# A nanobody against a Eubacteriales minor capsid protein

The binder covered a largely helical, acidic surface on a minor capsid protein from Eubacteriales.

Target sequence: MDKGKEPLDKNWKSSTIKYDTQLFAENQIEFMKEIGISINFSNISDDDYVAIEEKVSEYLQKKGFNEDYSPNEDGKMCESILDML

Starting nanobody: EVQLVESGGGLVQPGGSLRLSCTTSTSDFSSYLMGWYRQAPGKQRELVASISPRGRTDYADSMKGRFTISRDNARNTVFLEMNNLTTEDTAVYYCNALLYGPGLGSGLYWGQGTQVTVSS

In silico complex, binder last:
Amino acid sequence: MDKGKEPLDKNWKSSTIKYDTQLFAENQIEFMKEIGISINFSNISDDDYVAIEEKVSEYLQKKGFNEDYSPNEDGKMCESILDML
Amino acid sequence: EVQLVESGGGLVQPGGSLRLSCTTSTSDFSSYLMGWYRQAPGKQRELVASISPRGRTDYADSMKGRFTISRDNARNTVFLEMNNLTTEDTAVYYCNALLYGPGLGSGLYWGQGTQVTVSS
């Protein structure tokens, strides 16, 4: 929620900053678990990113579109996850 | 615009084999998730197999061991080898492709289909 907060020293931890832009929101994680992705979301390996990309893309292909070929709600969730990769 | 052209359908006797092909016109084929679906008369369209850009495959449970999906990225072609066919495999077979671009959204594209008829 308070992502706008920064350390007082902007160079503080710049060489040690953990980039949580690779971390997913809670609703994204819940979705991934529901579609069968079983990984440690607190420590995501390179192989895990590949597995996420492939399983989420597969789900998007199979279940992510309305009959008019627009993304449905699950499809939009899939796109939001793929955008993080 | 992605154009998908299926071929290889036809009439075959039970126990027979067919190889379906789907060729695309785009140079981006190697990045697409490709799939085969089928629709029998009076039934909903169902997944047969899919193959990722890296070659990972997925099959519907009923097709396991009889059908093989593969891709030739140099020729922009995805294949479906179908063996031990039964009358229950009679359907129109559709190729599809999922295109996704970060920030650009996604698109799902379908071919026109190729008829497979298994009949004695």
């Amino acid at each position: 929620m308070d992502k706008g907060k920064e350390p007082l020293d902007k160079n503080w931890k710049s060489s040690t900053i953990k980039y949580d832009t690779q971390l997913f929101a809670e609703n994204q994680i819940e979705f991934m678990k529901e579609i069968g992705i079983s990984i440690n979301f607190s420590n995501i390996s390179d192989d895990d990113y590949v597995a996420i990309e492939e399983k989420v893309s597969e789900y998007l292909q199979k279940k992510g579109f309305n009959e008019d070929y627009s993304p449905n709600e699950d499809g939009k969730m899939c796109e939001s996850i793929l955008d993080m990769l | 615009e992605v154009q998908l052209v299926e071929s290889g359908g036809g009439l075959v006797q039970p126990g027979g084999s067919l190889r379906l092909s789907c060729t695309t016109s785009t140079s981006d084929f190697s990045s697409y998730l490709m799939g085969w679906y089928r629709q029998a008369p009076g039934k909903q369209r169902e997944l047969v197999a899919s193959i990722s850009p890296r070659g990972r495959t997925d099959y519907a449970d009923s097709m396991k061991g009889r059908f093989t999906i593969s891709r030739d990225n140099a020729r922009n072609t995805v294949f479906l080898e179908m063996n031990n066919l039964t009358t229950e495999d009679t359907a129109v077979y559709y190729c599809n492709a999922l295109l996704y671009g970060p920030g650009l959204g996604s698109g799902l594209y379908w071919g026109q289909g190729t008829q497979v008829t298994v009949s004695s």

Numbering runs sequentially along each chain, without an antibody scheme. One target helix presented Glu53, Glu54, Ser57, Gln61 and Lys62, an adjoining loop supplied Phe65 and Tyr69, and another helix carried Glu79, Leu82 and Asp83. All structures and binding effects here were computed, and none is an experimental finding. Each mutant was built on the current lead and compared with it.

## CDR1 against the central helix

The L33H mutant was predicted to be far better able to bind the target. In CDR1, Leu33 had rested against the target's Ser57 and Gln61. Histidine kept the Ser57 contact, and its backbone hydrogen-bonded to Gln61. A polar ring plausibly suited these polar surroundings, and this mutant became the current lead.

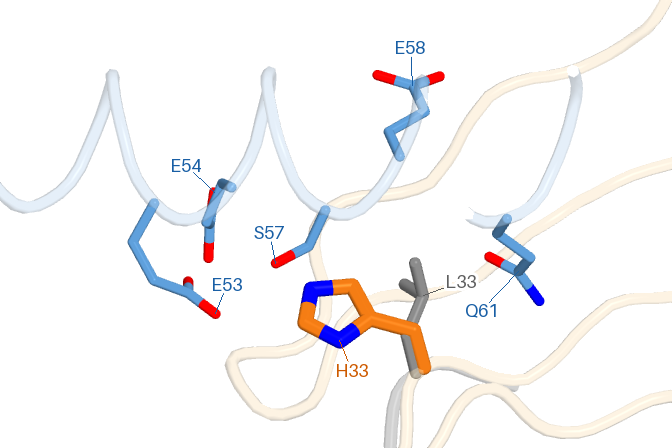
L33H near the target's Ser57 and Gln61, with the old side chain gray, the new one orange and target residues blue. Only one of the repeated predictions is pictured each time, with dashes for its possible hydrogen bonds; a bond that most other predictions lack is treated as absent in the text.

With H33D, predicted affinity sank far below the current lead's, and no reliable pose emerged. Aspartate replaced the ring that lay on the target's Ser57 with a negative charge, probably unwelcome near Glu53, Glu54 and Glu58.

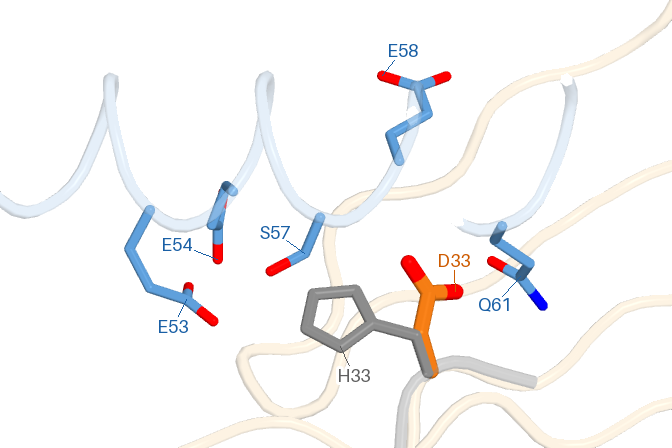
H33D laid onto the earlier pose, near the target's Glu53, Glu54, Ser57 and Glu58.

## Across the three binding loops

The binder bearing S106Y underperformed the current lead in the predictions. In CDR3, Ser106 had hydrogen-bonded to the target's Glu79 through both backbone and side chain. Tyrosine lay against Phe65, Pro71 and Glu79 but made neither bond. The binder's framework gained hydrogen bonds while its Arg54 lost a salt bridge to the target's Glu53, suggesting that the bulky ring shifted the fit.

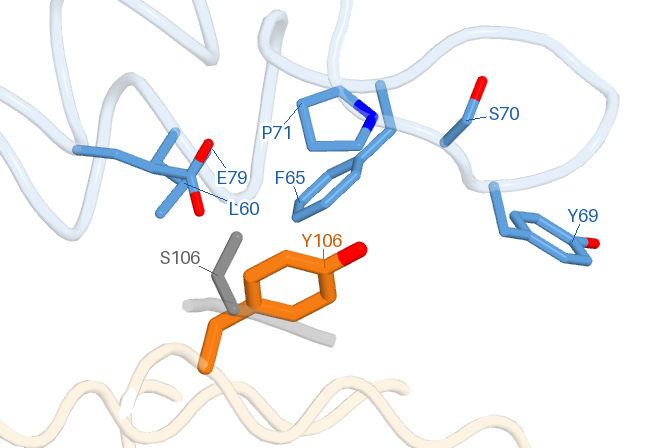
S106Y beside the target's Phe65, Pro71 and Glu79.

For R54H/Y100L, the computed result was far worse, with no dependable complex. The binder's Arg54 had formed salt bridges with the target's Glu53 and Glu54, which a shorter, mostly neutral histidine would struggle to replace. Its Tyr100 had touched Leu82 and hydrogen-bonded to Asp83. Either mutation, or both, could have been responsible.

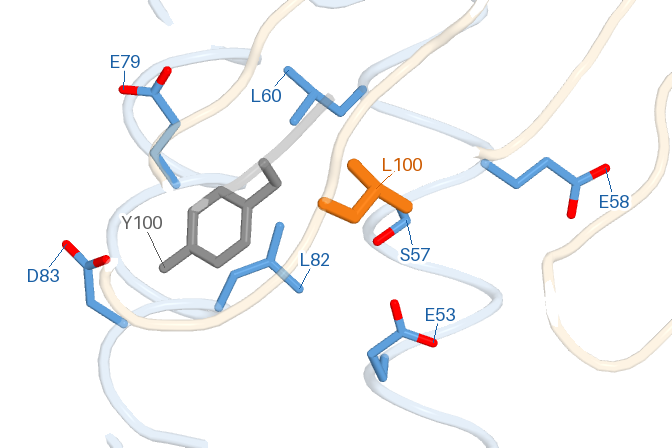
Y100L laid onto the earlier pose, near the target's Glu79, Leu82 and Asp83.

H33S was expected to lower affinity. Serine kept the backbone hydrogen bond to the target's Gln61 but lost the Ser57 contact, and the binder's Leu108 came away from Gln61. The backbone bond alone apparently did not account for histidine's advantage.

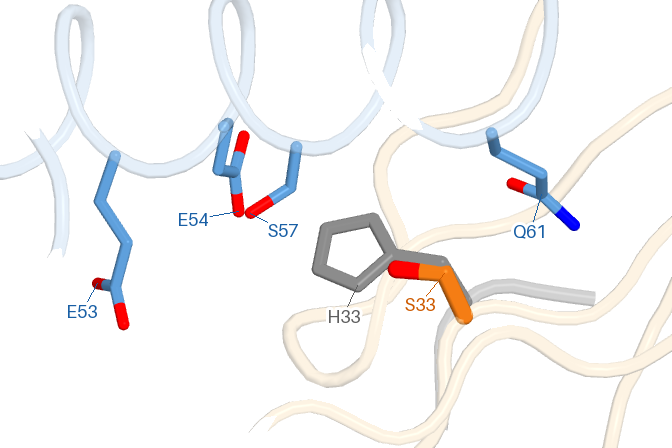
H33S near the target's Ser57 and Gln61.

## CDR3 over Leu82 and Asp83

The Y100F mutant was predicted to bind more tightly. Removing the hydroxyl from this CDR3 ring ended the hydrogen bonds to the target's Asp83, and phenylalanine settled against Glu79, Leu82 and Asp83. Packing thus seemed more valuable here than those bonds. The current lead now carried L33H/Y100F.

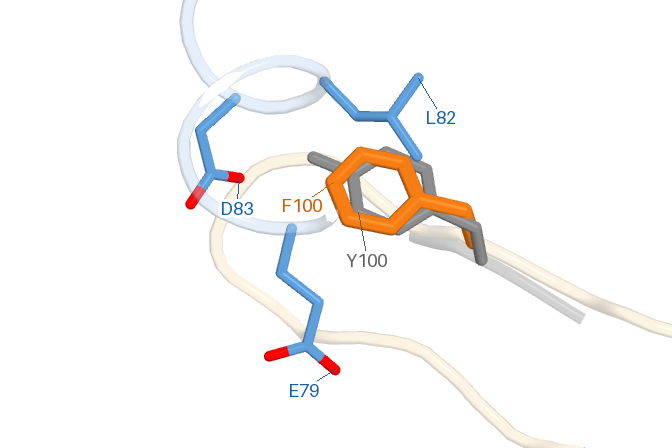
Y100F against the target's Glu79, Leu82 and Asp83.

With F100N, modelled affinity fell far below the current lead's. Asparagine gave up all of the ring's packing and only grazed the target's Glu53 and Ser57. A small polar amide was probably a poor cover for the target's hydrophobic Leu82.

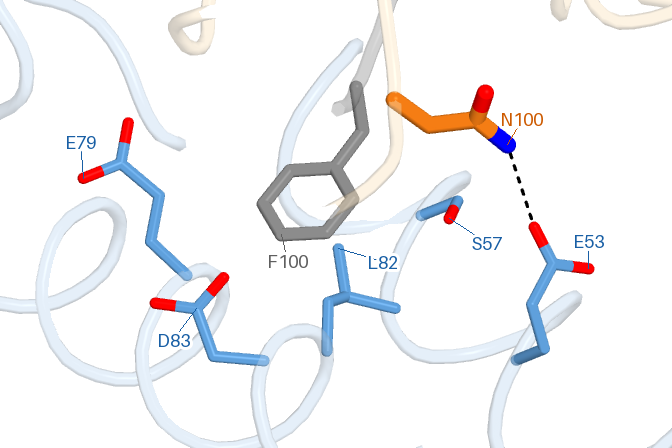
F100N with the target's Glu53, Ser57, Glu79, Leu82 and Asp83.

## CDR1 beside Gln61

The binder bearing G35R fell far short of the current lead in the predictions and had no convincing pose. Its Gly35 had only brushed the target's Gln61, and there may have been no room for a long, charged side chain.

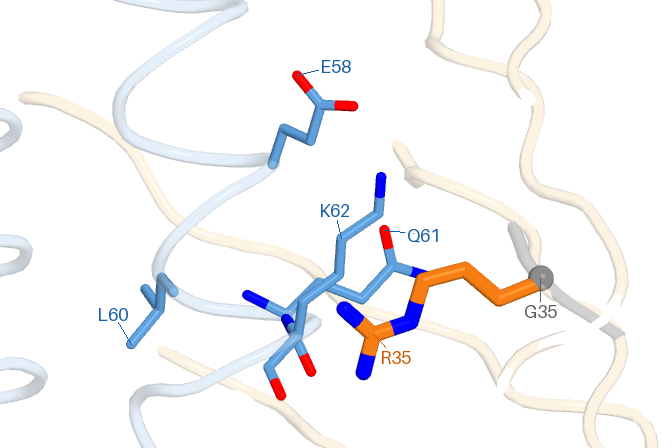
G35R laid onto the earlier pose, near the target's Gln61 and Lys62.

H33S, now on the lead containing Phe100, gave a far worse computed result. In this background, the binder's His33 also hydrogen-bonded to the target's Glu53. Serine lost both that bond and the Ser57 contact, keeping only the backbone link to Gln61, which may explain the heavier penalty this time.

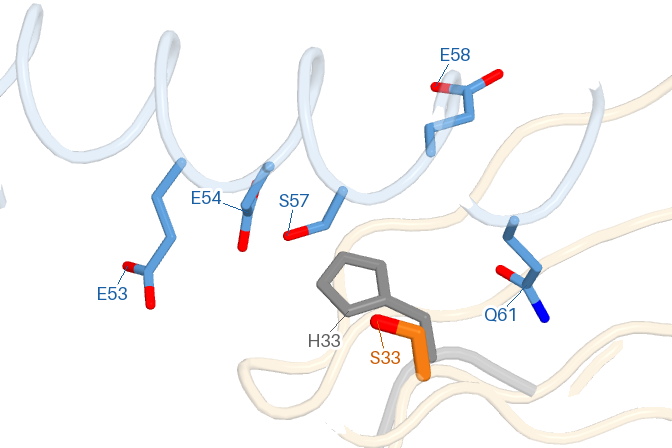
H33S near the target's Glu53, Ser57 and Gln61.

## The acidic edges and the Phe65 patch

P53K/P102R was expected to raise affinity. In CDR2, Pro53 had made no lasting contact, whereas lysine formed a salt bridge with the target's Glu53. In CDR3, Pro102 had skimmed the target's Asp83, and arginine leaned against it. Positive charge plausibly complemented both acidic sites, although neither mutation was tested alone. Both joined the current lead.

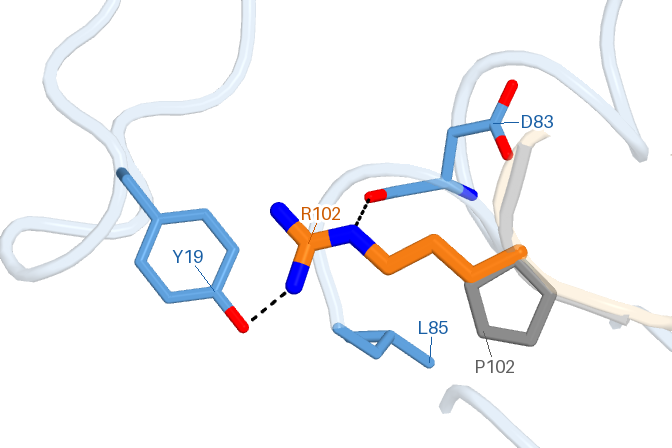
P102R near the target's Tyr19, Asp83 and Leu85.

The L108I mutant was predicted to be far less able to bind. Like leucine, isoleucine in this CDR3 position touched the target's Phe65, and it also reached Glu79. Despite some new contacts elsewhere, the binder's Leu98 lost Phe65, its Phe100 lost Asp83, and its His33 lost the bond to Gln61. Branching closer to the backbone may have disturbed the seating of the loops.

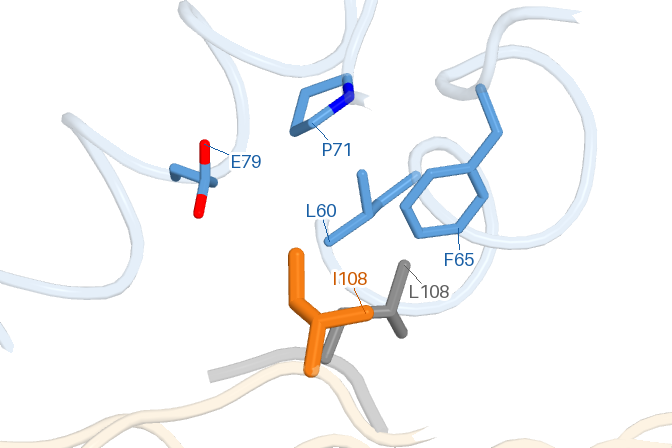
L108I near the target's Phe65 and Glu79, with the old binder laid onto the new pose.

With D58T, predicted affinity dropped far below the current lead's, and the pose became uncertain. In CDR2, Asp58 had formed a salt bridge with the target's Lys62 while sitting near the like-charged Glu58. Neutral threonine removed both effects, so the attraction probably outweighed the repulsion.

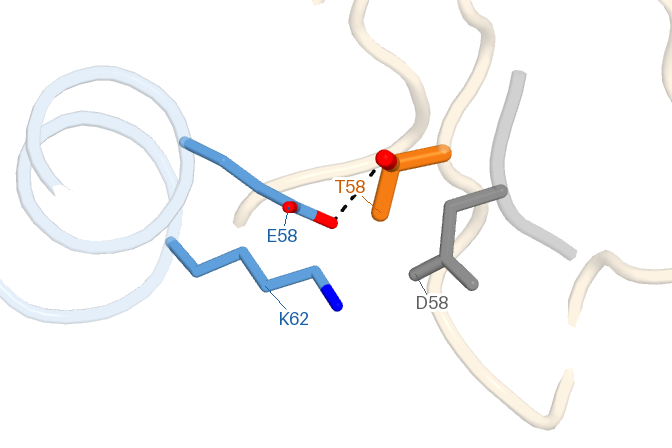
D58T beside the target's Glu58 and Lys62.

The binder bearing G107Q greatly underperformed the current lead in the predictions. In CDR3, Gly107 had lightly touched the target's Phe65, and glutamine found no stable partner. The binder's His33 lost its contacts with Glu53, Ser57 and Gln61, while its framework Gln44 and Arg45 met the target's Glu67 and Tyr69. The loop may have needed glycine's flexibility to position the binder.

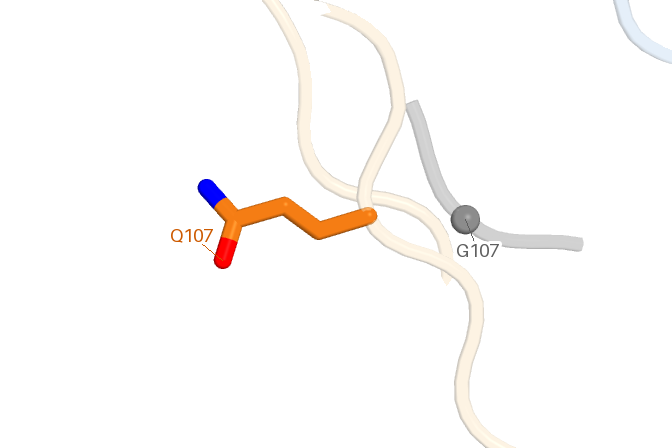
G107Q, with no target residue close enough to be drawn.

## CDR2 and CDR3 on the flanks

For R56K/G107Q, the computed result was far worse. In CDR2, Arg56 had lain against the target's Glu54 in a salt bridge, but lysine only grazed Glu54 and Glu58. The binder's Gln107 again had no steady partner, and its His33 and Ser52 lost hydrogen bonds. Since G107Q had fared badly alone, lysine's share was unclear.

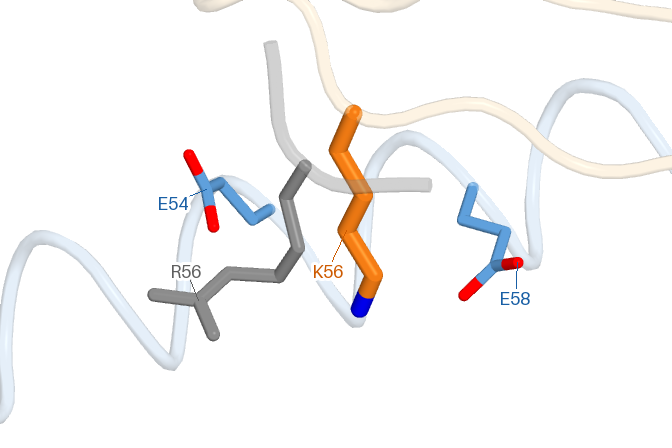
R56K near the target's Glu54 and Glu58.

R56K/D58T was expected to lower affinity sharply, and no trustworthy pose was found. It altered the binder residues that formed salt bridges with the target's Glu54 and Lys62. D58T alone had produced a similar result, so this mutant could not isolate lysine's effect either.

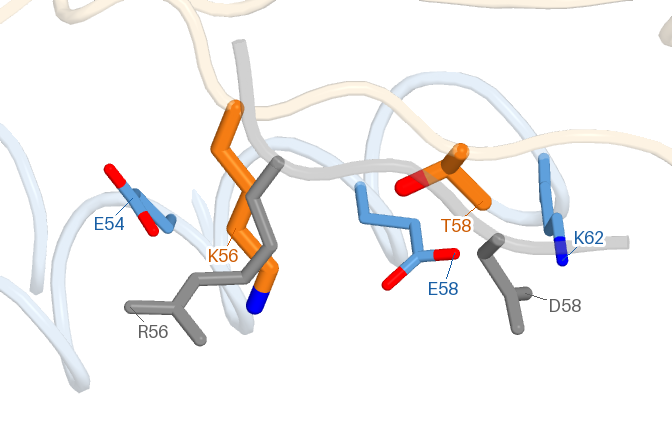
R56K/D58T near the target's Glu54, Glu58 and Lys62.

The S50R/R102F mutant was predicted to bind far more weakly and lacked a settled pose. In CDR2, Ser50 had just reached the target's Glu58 and Lys62, where arginine might crowd the interface or repel the lysine. Phenylalanine at binder position 102 removed a positive charge beside the target's Asp83. The two effects could not be separated.

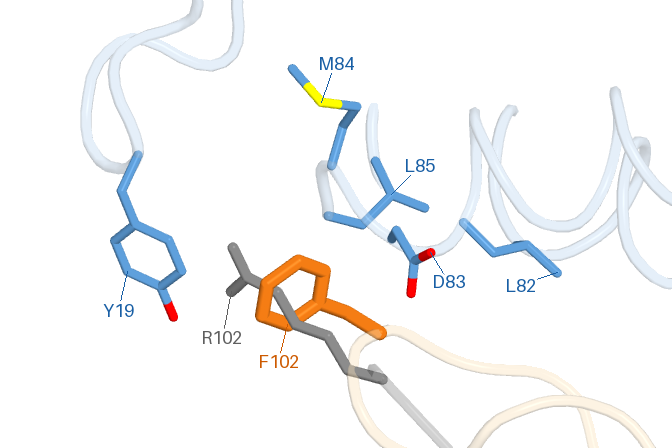
R102F laid onto the earlier pose, near the target's Tyr19, Asp83 and Leu85.

With L108W, modelled affinity sank far below the current lead's, and no credible complex formed. The binder's Leu108 had fitted against the target's Phe65, where tryptophan was probably too large. Together with L108I, this suggested that shape mattered beyond hydrophobicity.

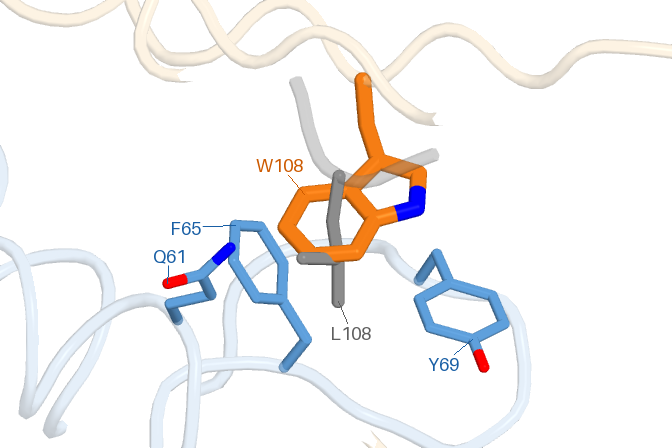
L108W near the target's Gln61, Phe65 and Tyr69.

The binder bearing R54G fell well behind the current lead in the predictions. Glycine gave up the packing on the target's Val50 and Glu54 and the salt bridges to Glu53 and Glu54, and the binder's Arg56 also stopped packing on Glu54. Arginine probably supplied both the reach and the charge suited to this patch.

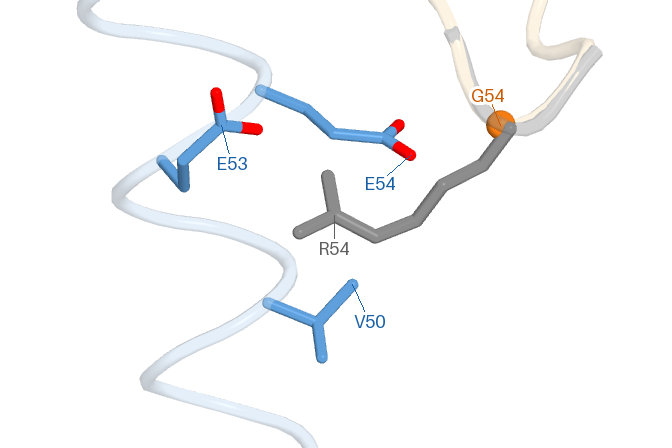
R54G near the target's Val50, Glu53 and Glu54.

## What the target surface favored

The best design overall carried L33H/P53K/Y100F/P102R. It was predicted to bind far better than the starting nanobody, with moderate confidence in the modelled interface.

Final nanobody: EVQLVESGGGLVQPGGSLRLSCTTSTSDFSSYHMGWYRQAPGKQRELVASISKRGRTDYADSMKGRFTISRDNARNTVFLEMNNLTTEDTAVYYCNALLFGRGLGSGLYWGQGTQVTVSS

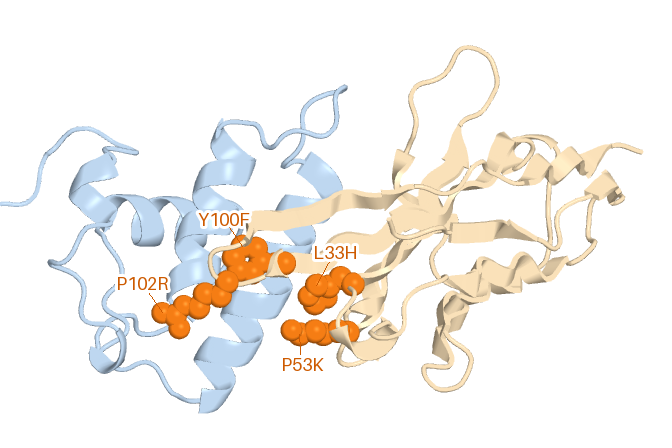
The final complex, with the target pale blue, the binder pale orange and side chains that differ from the start as orange spheres.

The predictions favored histidine at binder position 33, against the target's Ser57 and Glu53, and phenylalanine at 100, over Leu82. They favored positive charge toward the acidic patches, from Arg54 and from Lys53 and Arg102 as a pair, but a negative Asp58 opposite the target's Lys62. The binder's Arg56 and Leu98 also contributed contacts, though neither was tested alone.

Elsewhere on the binder, the predictions favored leucine at 108 against the target's Phe65, a small hydrogen-bonding serine at 106 beside Glu79, and glycine at 35 and 107. They argued against a negative charge at 33, small polar residues at 33 or 100, added bulk at 35, 106, 107 or 108, and even the seemingly mild exchange of Leu108 for isoleucine.